The starting design was a 67-residue minibinder with three helices, set against a secretory protein from a Cytophagales bacterium.

Target: MKIKIHSRSFDKEFRWALYAMVEFTLAKLVPSKRLRNNLEIDVHLKRHSHEGEAKLHEKADRYRPGKFRVIIDHHRLEKDTYGREKNATEWAHDVLRTLGHELVHVKQYITGELTWRKWTWREDSVTFSANVDGLYWKGLHYDVTDLREYFDLPYEIEAYGREKGLLLSFLAFWEGLIEEFGPVEKD

Starting design: MDLFSSGAQAESIRNMTPEEKVEALKRFYERMLEITGSEEAALQVLEIATILLGYFIEMLKEEEAAQ

The predicted pose of the binder on its target:
Amino acid sequence: MKIKIHSRSFDKEFRWALYAMVEFTLAKLVPSKRLRNNLEIDVHLKRHSHEGEAKLHEKADRYRPGKFRVIIDHHRLEKDTYGREKNATEWAHDVLRTLGHELVHVKQYITGELTWRKWTWREDSVTFSANVDGLYWKGLHYDVTDLREYFDLPYEIEAYGREKGLLLSFLAFWEGLIEEFGPVEKD
Amino acid sequence: MDLFSSGAQAESIRNMTPEEKVEALKRFYERMLEITGSEEAALQVLEIATILLGYFIEMLKEEEAAQ
């Protein structure tokens, strides 16, 4: 697996944690070592229109994708629901949780559960097609223009349902790694 | 859980002998086995830990070369 962290303004330990989250999470979500070894994951921490996004790399094969961009807007994660500034640990946990959420979408693309395909529909047993691609979950087209149904989208239900467990599992792993390979000094 | 350090982890890892690394990996495996209750899960995370240590060592070498 090739991982690139586009966050050189952060210290090496945080960049290491981001790298570790990708490795750990995809090992859990994608059991096939052969599939994982062929992945390319670019992680960006930057301002964005959403808290997080996972998308195919522009050079990816959209039918057999192996190259992805994951974008996390770490600035949107700086405040809690009351508008208070998070401490550094809370912020870092929320960045990692959001990363775990987006990696579920990477898994959904890898397995073919989530795909970009030519948008088609049927009327009176006649099949029509648009000149643009649509988003499909398990072969069904989903129109995301109705925000009332956004959280009921089956691919979002999985990502939201898994993100906390992915974070907590990772933190247990990370604490063990730091404890056994670090000094006993704690800040 | 503290994700940020004073750089003490980097210095510790840089200075470990191969024997010290093997012993640390054994303790890590035993910890993961206790937490997960599964040899399969503990071996999987042990492999991941090995990959991550390799990545971190390469990152430290790149910083030394750049001075």

The binder's N-terminal loop lay against target F14, A92, H93 and W174. Helices 1 and 2 gathered around target E180 and F181, while helix 3 ran along the target from K12 to K33 and also covered F173. Every structure and every effect on binding described here was computed, not measured in an experiment.

The first round made L53W in helix 3, where the leucine rested on target F181. The sequence containing it was predicted to bind far more loosely than the start, which remained the running best. The tryptophan still met F181, but binder S12 lost its hydrogen bond to that residue's backbone and its contact with target G182. The larger ring probably crowded an already filled site.

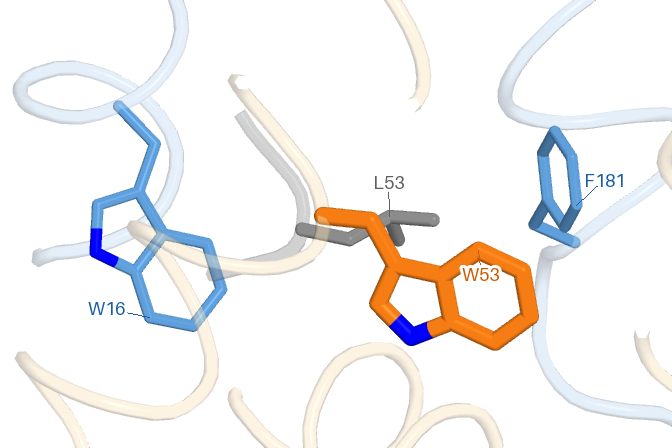
L53W beside target W16 and F181, with the old side chain gray, the new one orange and target residues blue. Here and below, any dashes link polar atoms that lie close in one sampled model; some don't hold up in repeat predictions, and the text doesn't count them.

Round two paired R27Y with E63L. Binder R27 had formed a salt bridge with target E180, and E63 had touched target K12. With these mutations included, the binder was expected to fall far short of the running best. No reliable pose emerged. Removing two charges that complemented the target was a plausible cause, though their effects could not be separated.

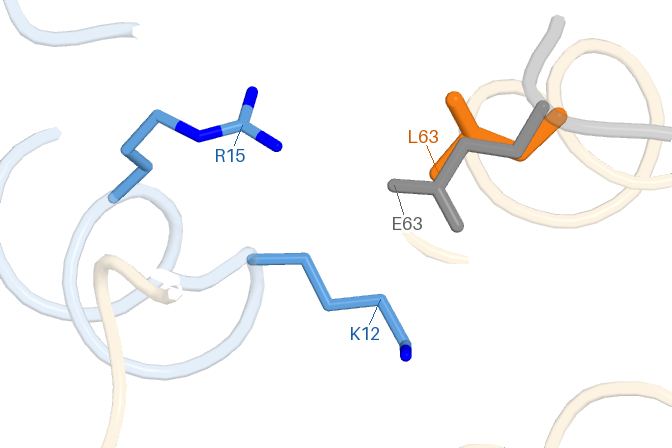
E63L, laid onto the earlier design's pose, near target K12 and R15.

In round three the binder was altered by F4K and I48H. Its F4 had lain against target F14, A88 and A92, and its I48 against target F24, A27 and F173. The modelled grip loosened greatly, and the variant could not be placed with confidence. Both mutations put polar groups onto nonpolar patches, where burying them would probably be costly.

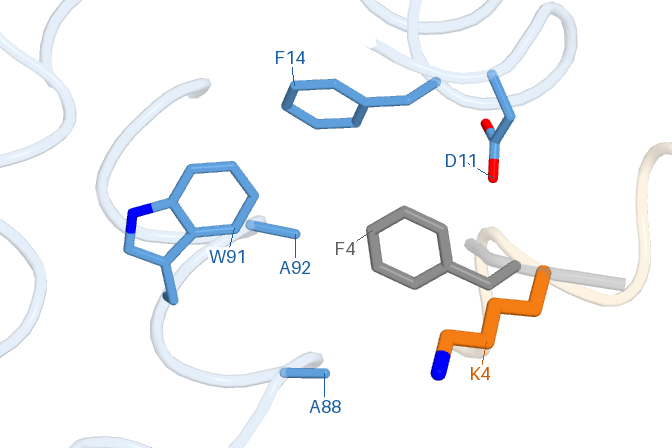
F4K with target D11, F14, A88, W91 and A92.

Round four brought L3E and S5G to the loop. Binder L3 had contacted target A92, H93 and W174, while S5 only grazed target E13. The variant showed a gain in predicted affinity and became the running best. Neither new residue made much contact, but binder F4 gained a backbone hydrogen bond with target F14 and reached L96 and W174. A more flexible loop, without the competing leucine, may have let the phenylalanine settle deeper.

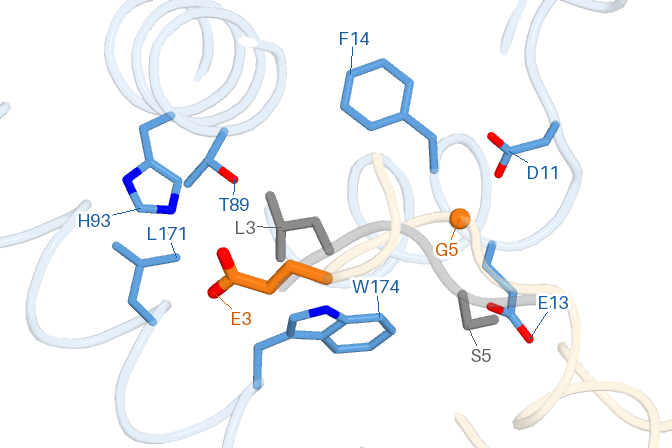
L3E and S5G amid target D11, E13, F14, H93 and W174.

Round five tried M59L in helix 3, where the methionine just brushed target W16. This form was predicted to perform worse than the running best. The leucine touched target K12 and W16, but binder Q9 lost its backbone hydrogen bond to target E13, and binder A10 and A49 lost contacts too. Local packing seemed to come at the expense of the fit elsewhere.

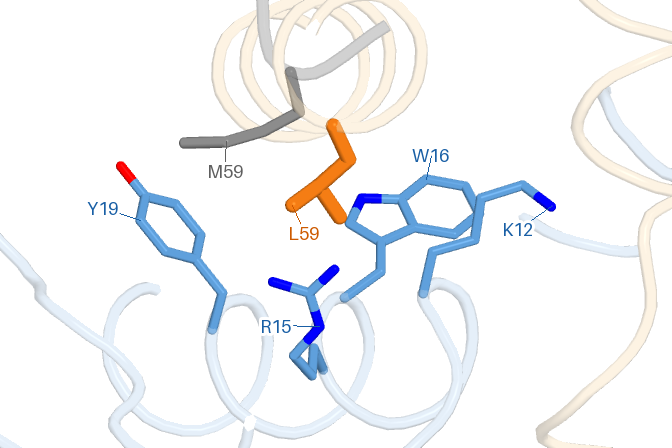
M59L near target K12, R15, W16 and Y19.

Round six combined F4Y and Q9E. Binder F4 had sat among target F14, A17, A92, H93, L96 and W174, while Q9 had bonded to target E13 and touched I178. The resulting sequence was computed to bind more loosely than the running best. The tyrosine found no stable contact, and the glutamate touched only target P183. The hydroxyl may have suited the largely nonpolar pocket poorly, or target E13 may have repelled the new acid.

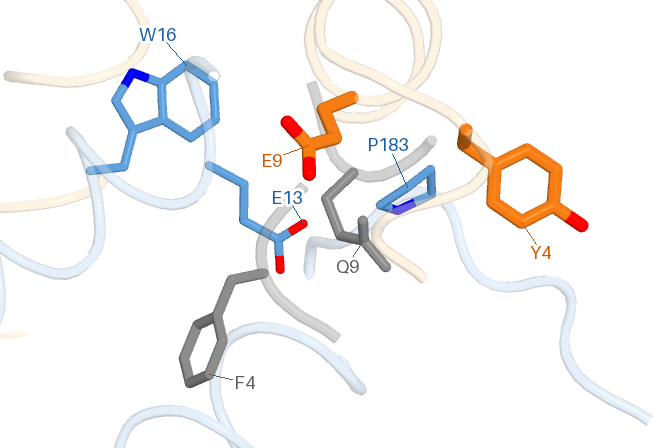
F4Y and Q9E with target E13, W16 and P183, the old binder laid onto the new pose.

Round seven made L52F, at a helix 3 leucine nestled among target Y19, A20, E23 and F173. With it, the binder was predicted to trail the running best by a wide margin. There was no trustworthy pose to inspect, but the ring was plausibly too bulky for the space between the target's helices.

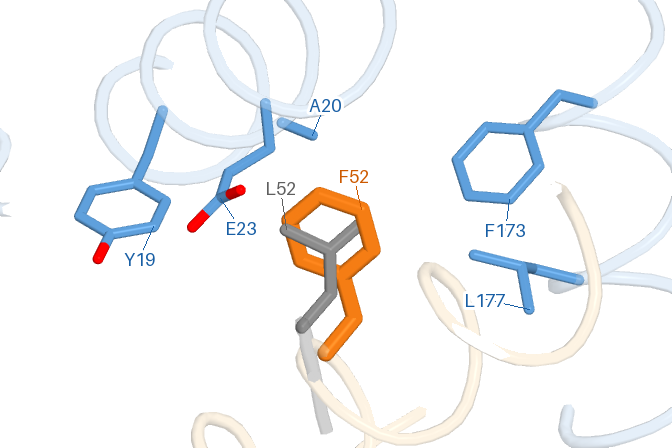
L52F among target Y19, A20, E23, F173 and L177.

Round eight altered the binder by F28D and Y55H. Its F28 had covered target F173, G176, L177 and E180, whereas Y55 had no steady partner. The modelled grip weakened sharply. The histidine hydrogen-bonded to target Y19, but the aspartate hardly reached the surface. Trading a well-packed ring for a negative charge beside target E180 was the likelier cause, although neither mutation was tested alone.

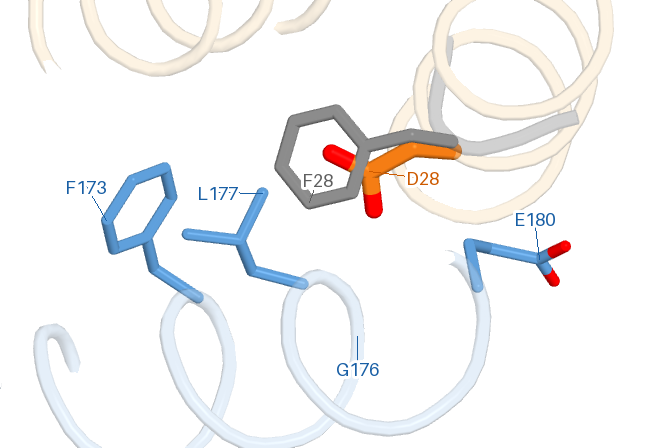
F28D facing target F173, G176, L177 and E180.

Round nine joined F4V, at the loop's pocket-filling phenylalanine, with A24F, at a helix 2 alanine touching target F181. Predicted affinity stayed about level, and the running best was retained. The pose shifted: the valine lay on target E13, W16 and I178, and the new phenylalanine on target L177, E180 and F181. Added packing from helix 2 may have offset leaving the pocket.

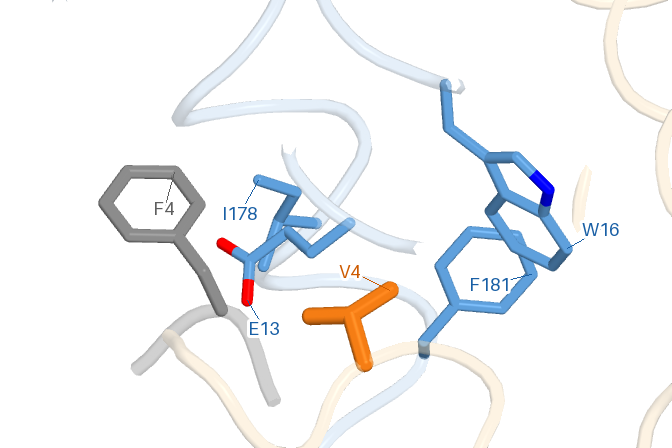
F4V with target E13, W16, I178 and F181, the old binder laid onto the new pose.

Round ten made M59E, returning to the methionine that skimmed target W16. This form performed better than the running best in the prediction and was carried forward. The glutamate formed a salt bridge with target R15 and a hydrogen bond to W16. Set beside the leucine result, this suggested that the site rewarded polar pairing over extra nonpolar contact.

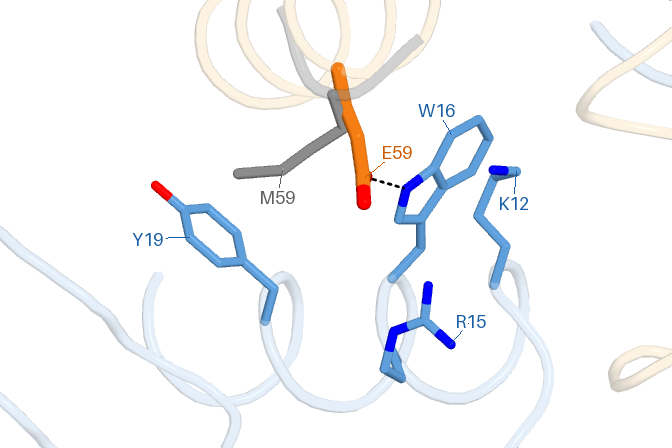
M59E near target K12, R15, W16 and Y19.

Round eleven applied L52F to this new background, where the leucine still contacted target Y19, A20, E23 and F173. The sequence was predicted to bind much more loosely. The ring lay on target W16, Y19 and A20, away from E23 and F173, and binder Q9 lost its hold on target E13 and I178. An oversized side chain here apparently disturbed even helix 1.

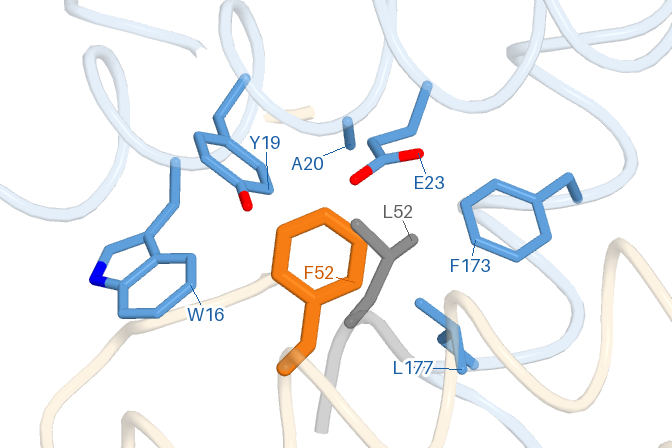
L52F with target W16, Y19, A20, E23, F173 and L177.

Round twelve paired Q9M with V45Y. Binder Q9 had contacted target E13 and I178, and V45 only target F173. With both included, the binder was expected to outbind the running best, and it took that place. The methionine kept the backbone bond to E13 and spread across target W16, W174, I178, F181 and G182. The tyrosine lay against target F24 and F173 and hydrogen-bonded to K28, while binder Q44 gained a bond to the backbone of target A27. Either mutation could have helped by covering more nonpolar surface.

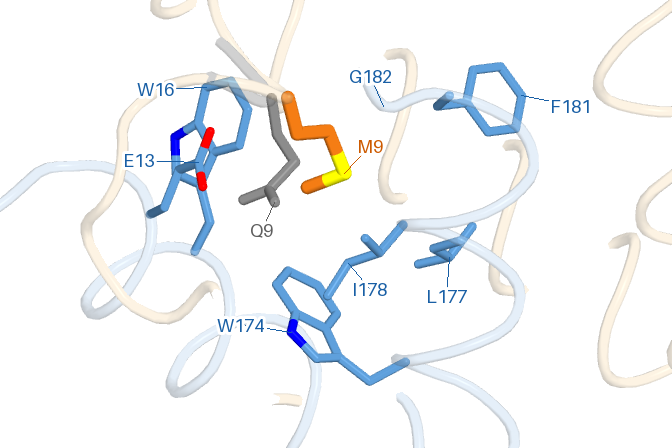
Q9M among target E13, W16, W174, I178 and F181.

In round thirteen the binder received Y45N and F56L. Its Y45 had engaged target F24, K28 and F173, and its F56 target W16 and W174. The computed grip loosened. The asparagine kept only F173 and the leucine only W16, so the smaller side chains probably could not span their former partners.

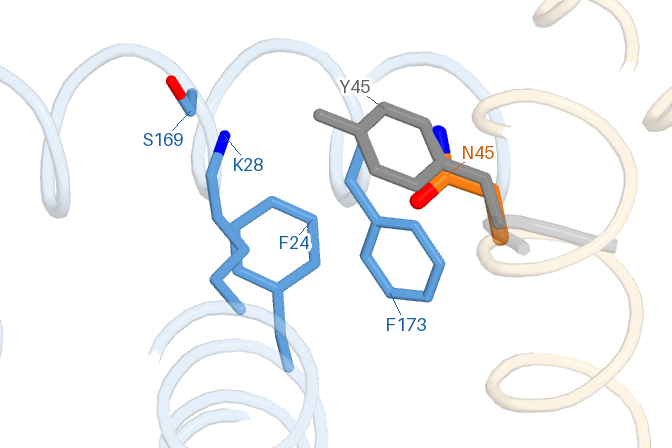
Y45N beside target F24, K28, S169 and F173.

Round fourteen combined M1E, at a residue with no lasting target contact, and F56Q, at the ring touching target W16 and W174. The variant lost predicted affinity against the running best. Binder E1 remained unengaged, the glutamine reached only W16, and binder A10 came away from target K12, E13 and W16. Losing the aromatic ring seemed the likelier explanation.

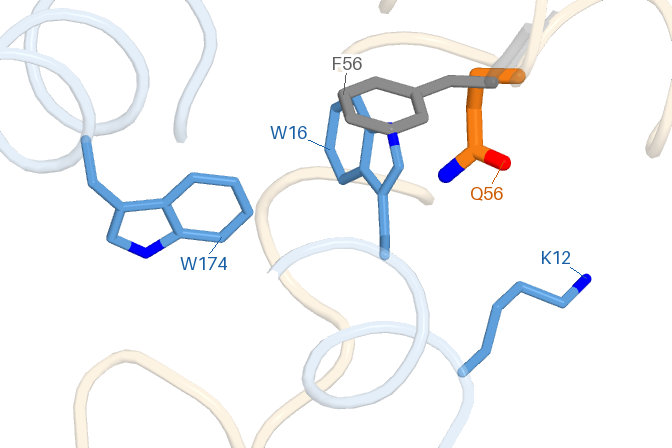
F56Q with target K12, W16 and W174.

Round fifteen made M9Y and A10N in helix 1. Binder M9 had stretched from target W16 to F181, and A10 had touched target K12 and W16. This form was modelled to perform worse than the running best. The tyrosine met only target E13 and I178, the asparagine met E13 and W16, and binder residues 7 to 10 all lost their backbone hydrogen bonds to E13. The bulkier pair may have pushed that backbone away.

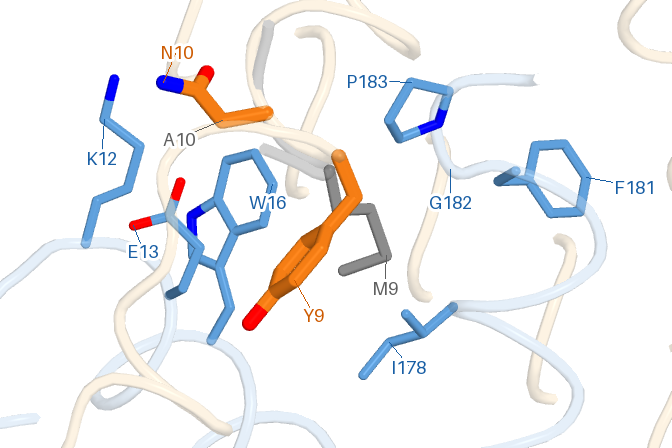
M9Y and A10N near target K12, E13, W16, I178 and F181.

The best design overall came from round twelve. It carried L3E, S5G, Q9M, V45Y and M59E, and was predicted to bind far better than the start, with a confidently modelled interface.

Final design: MDEFGSGAMAESIRNMTPEEKVEALKRFYERMLEITGSEEAALQYLEIATILLGYFIEELKEEEAAQ

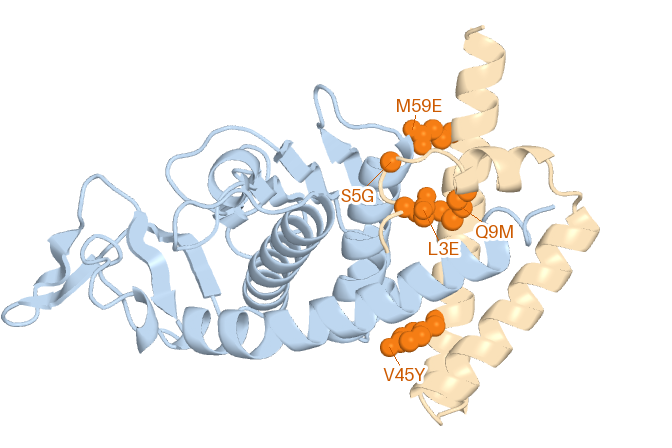
The final complex, with the target pale blue, the binder pale orange and side chains that differ from the start as orange spheres.

Against this target, the predictions favored nonpolar side chains sized to their sites: phenylalanine at binder position 4 in the pocket by target F14 and W174, flexible methionine at 9, leucines at 52 and 53, and aromatic rings at 28, 45 and 56. They also favored glutamate at 59 for target R15 and W16, and a backbone at 7 to 10 close enough to bond with target E13. Binder R27, I48 and E63 looked worth keeping, though the evidence for them, as for most positions, came from paired mutations. The predictions argued against larger rings at 52 or 53, leucine at 59, added bulk at 9 and 10 together, and polar replacements for side chains covering target F173 and W174.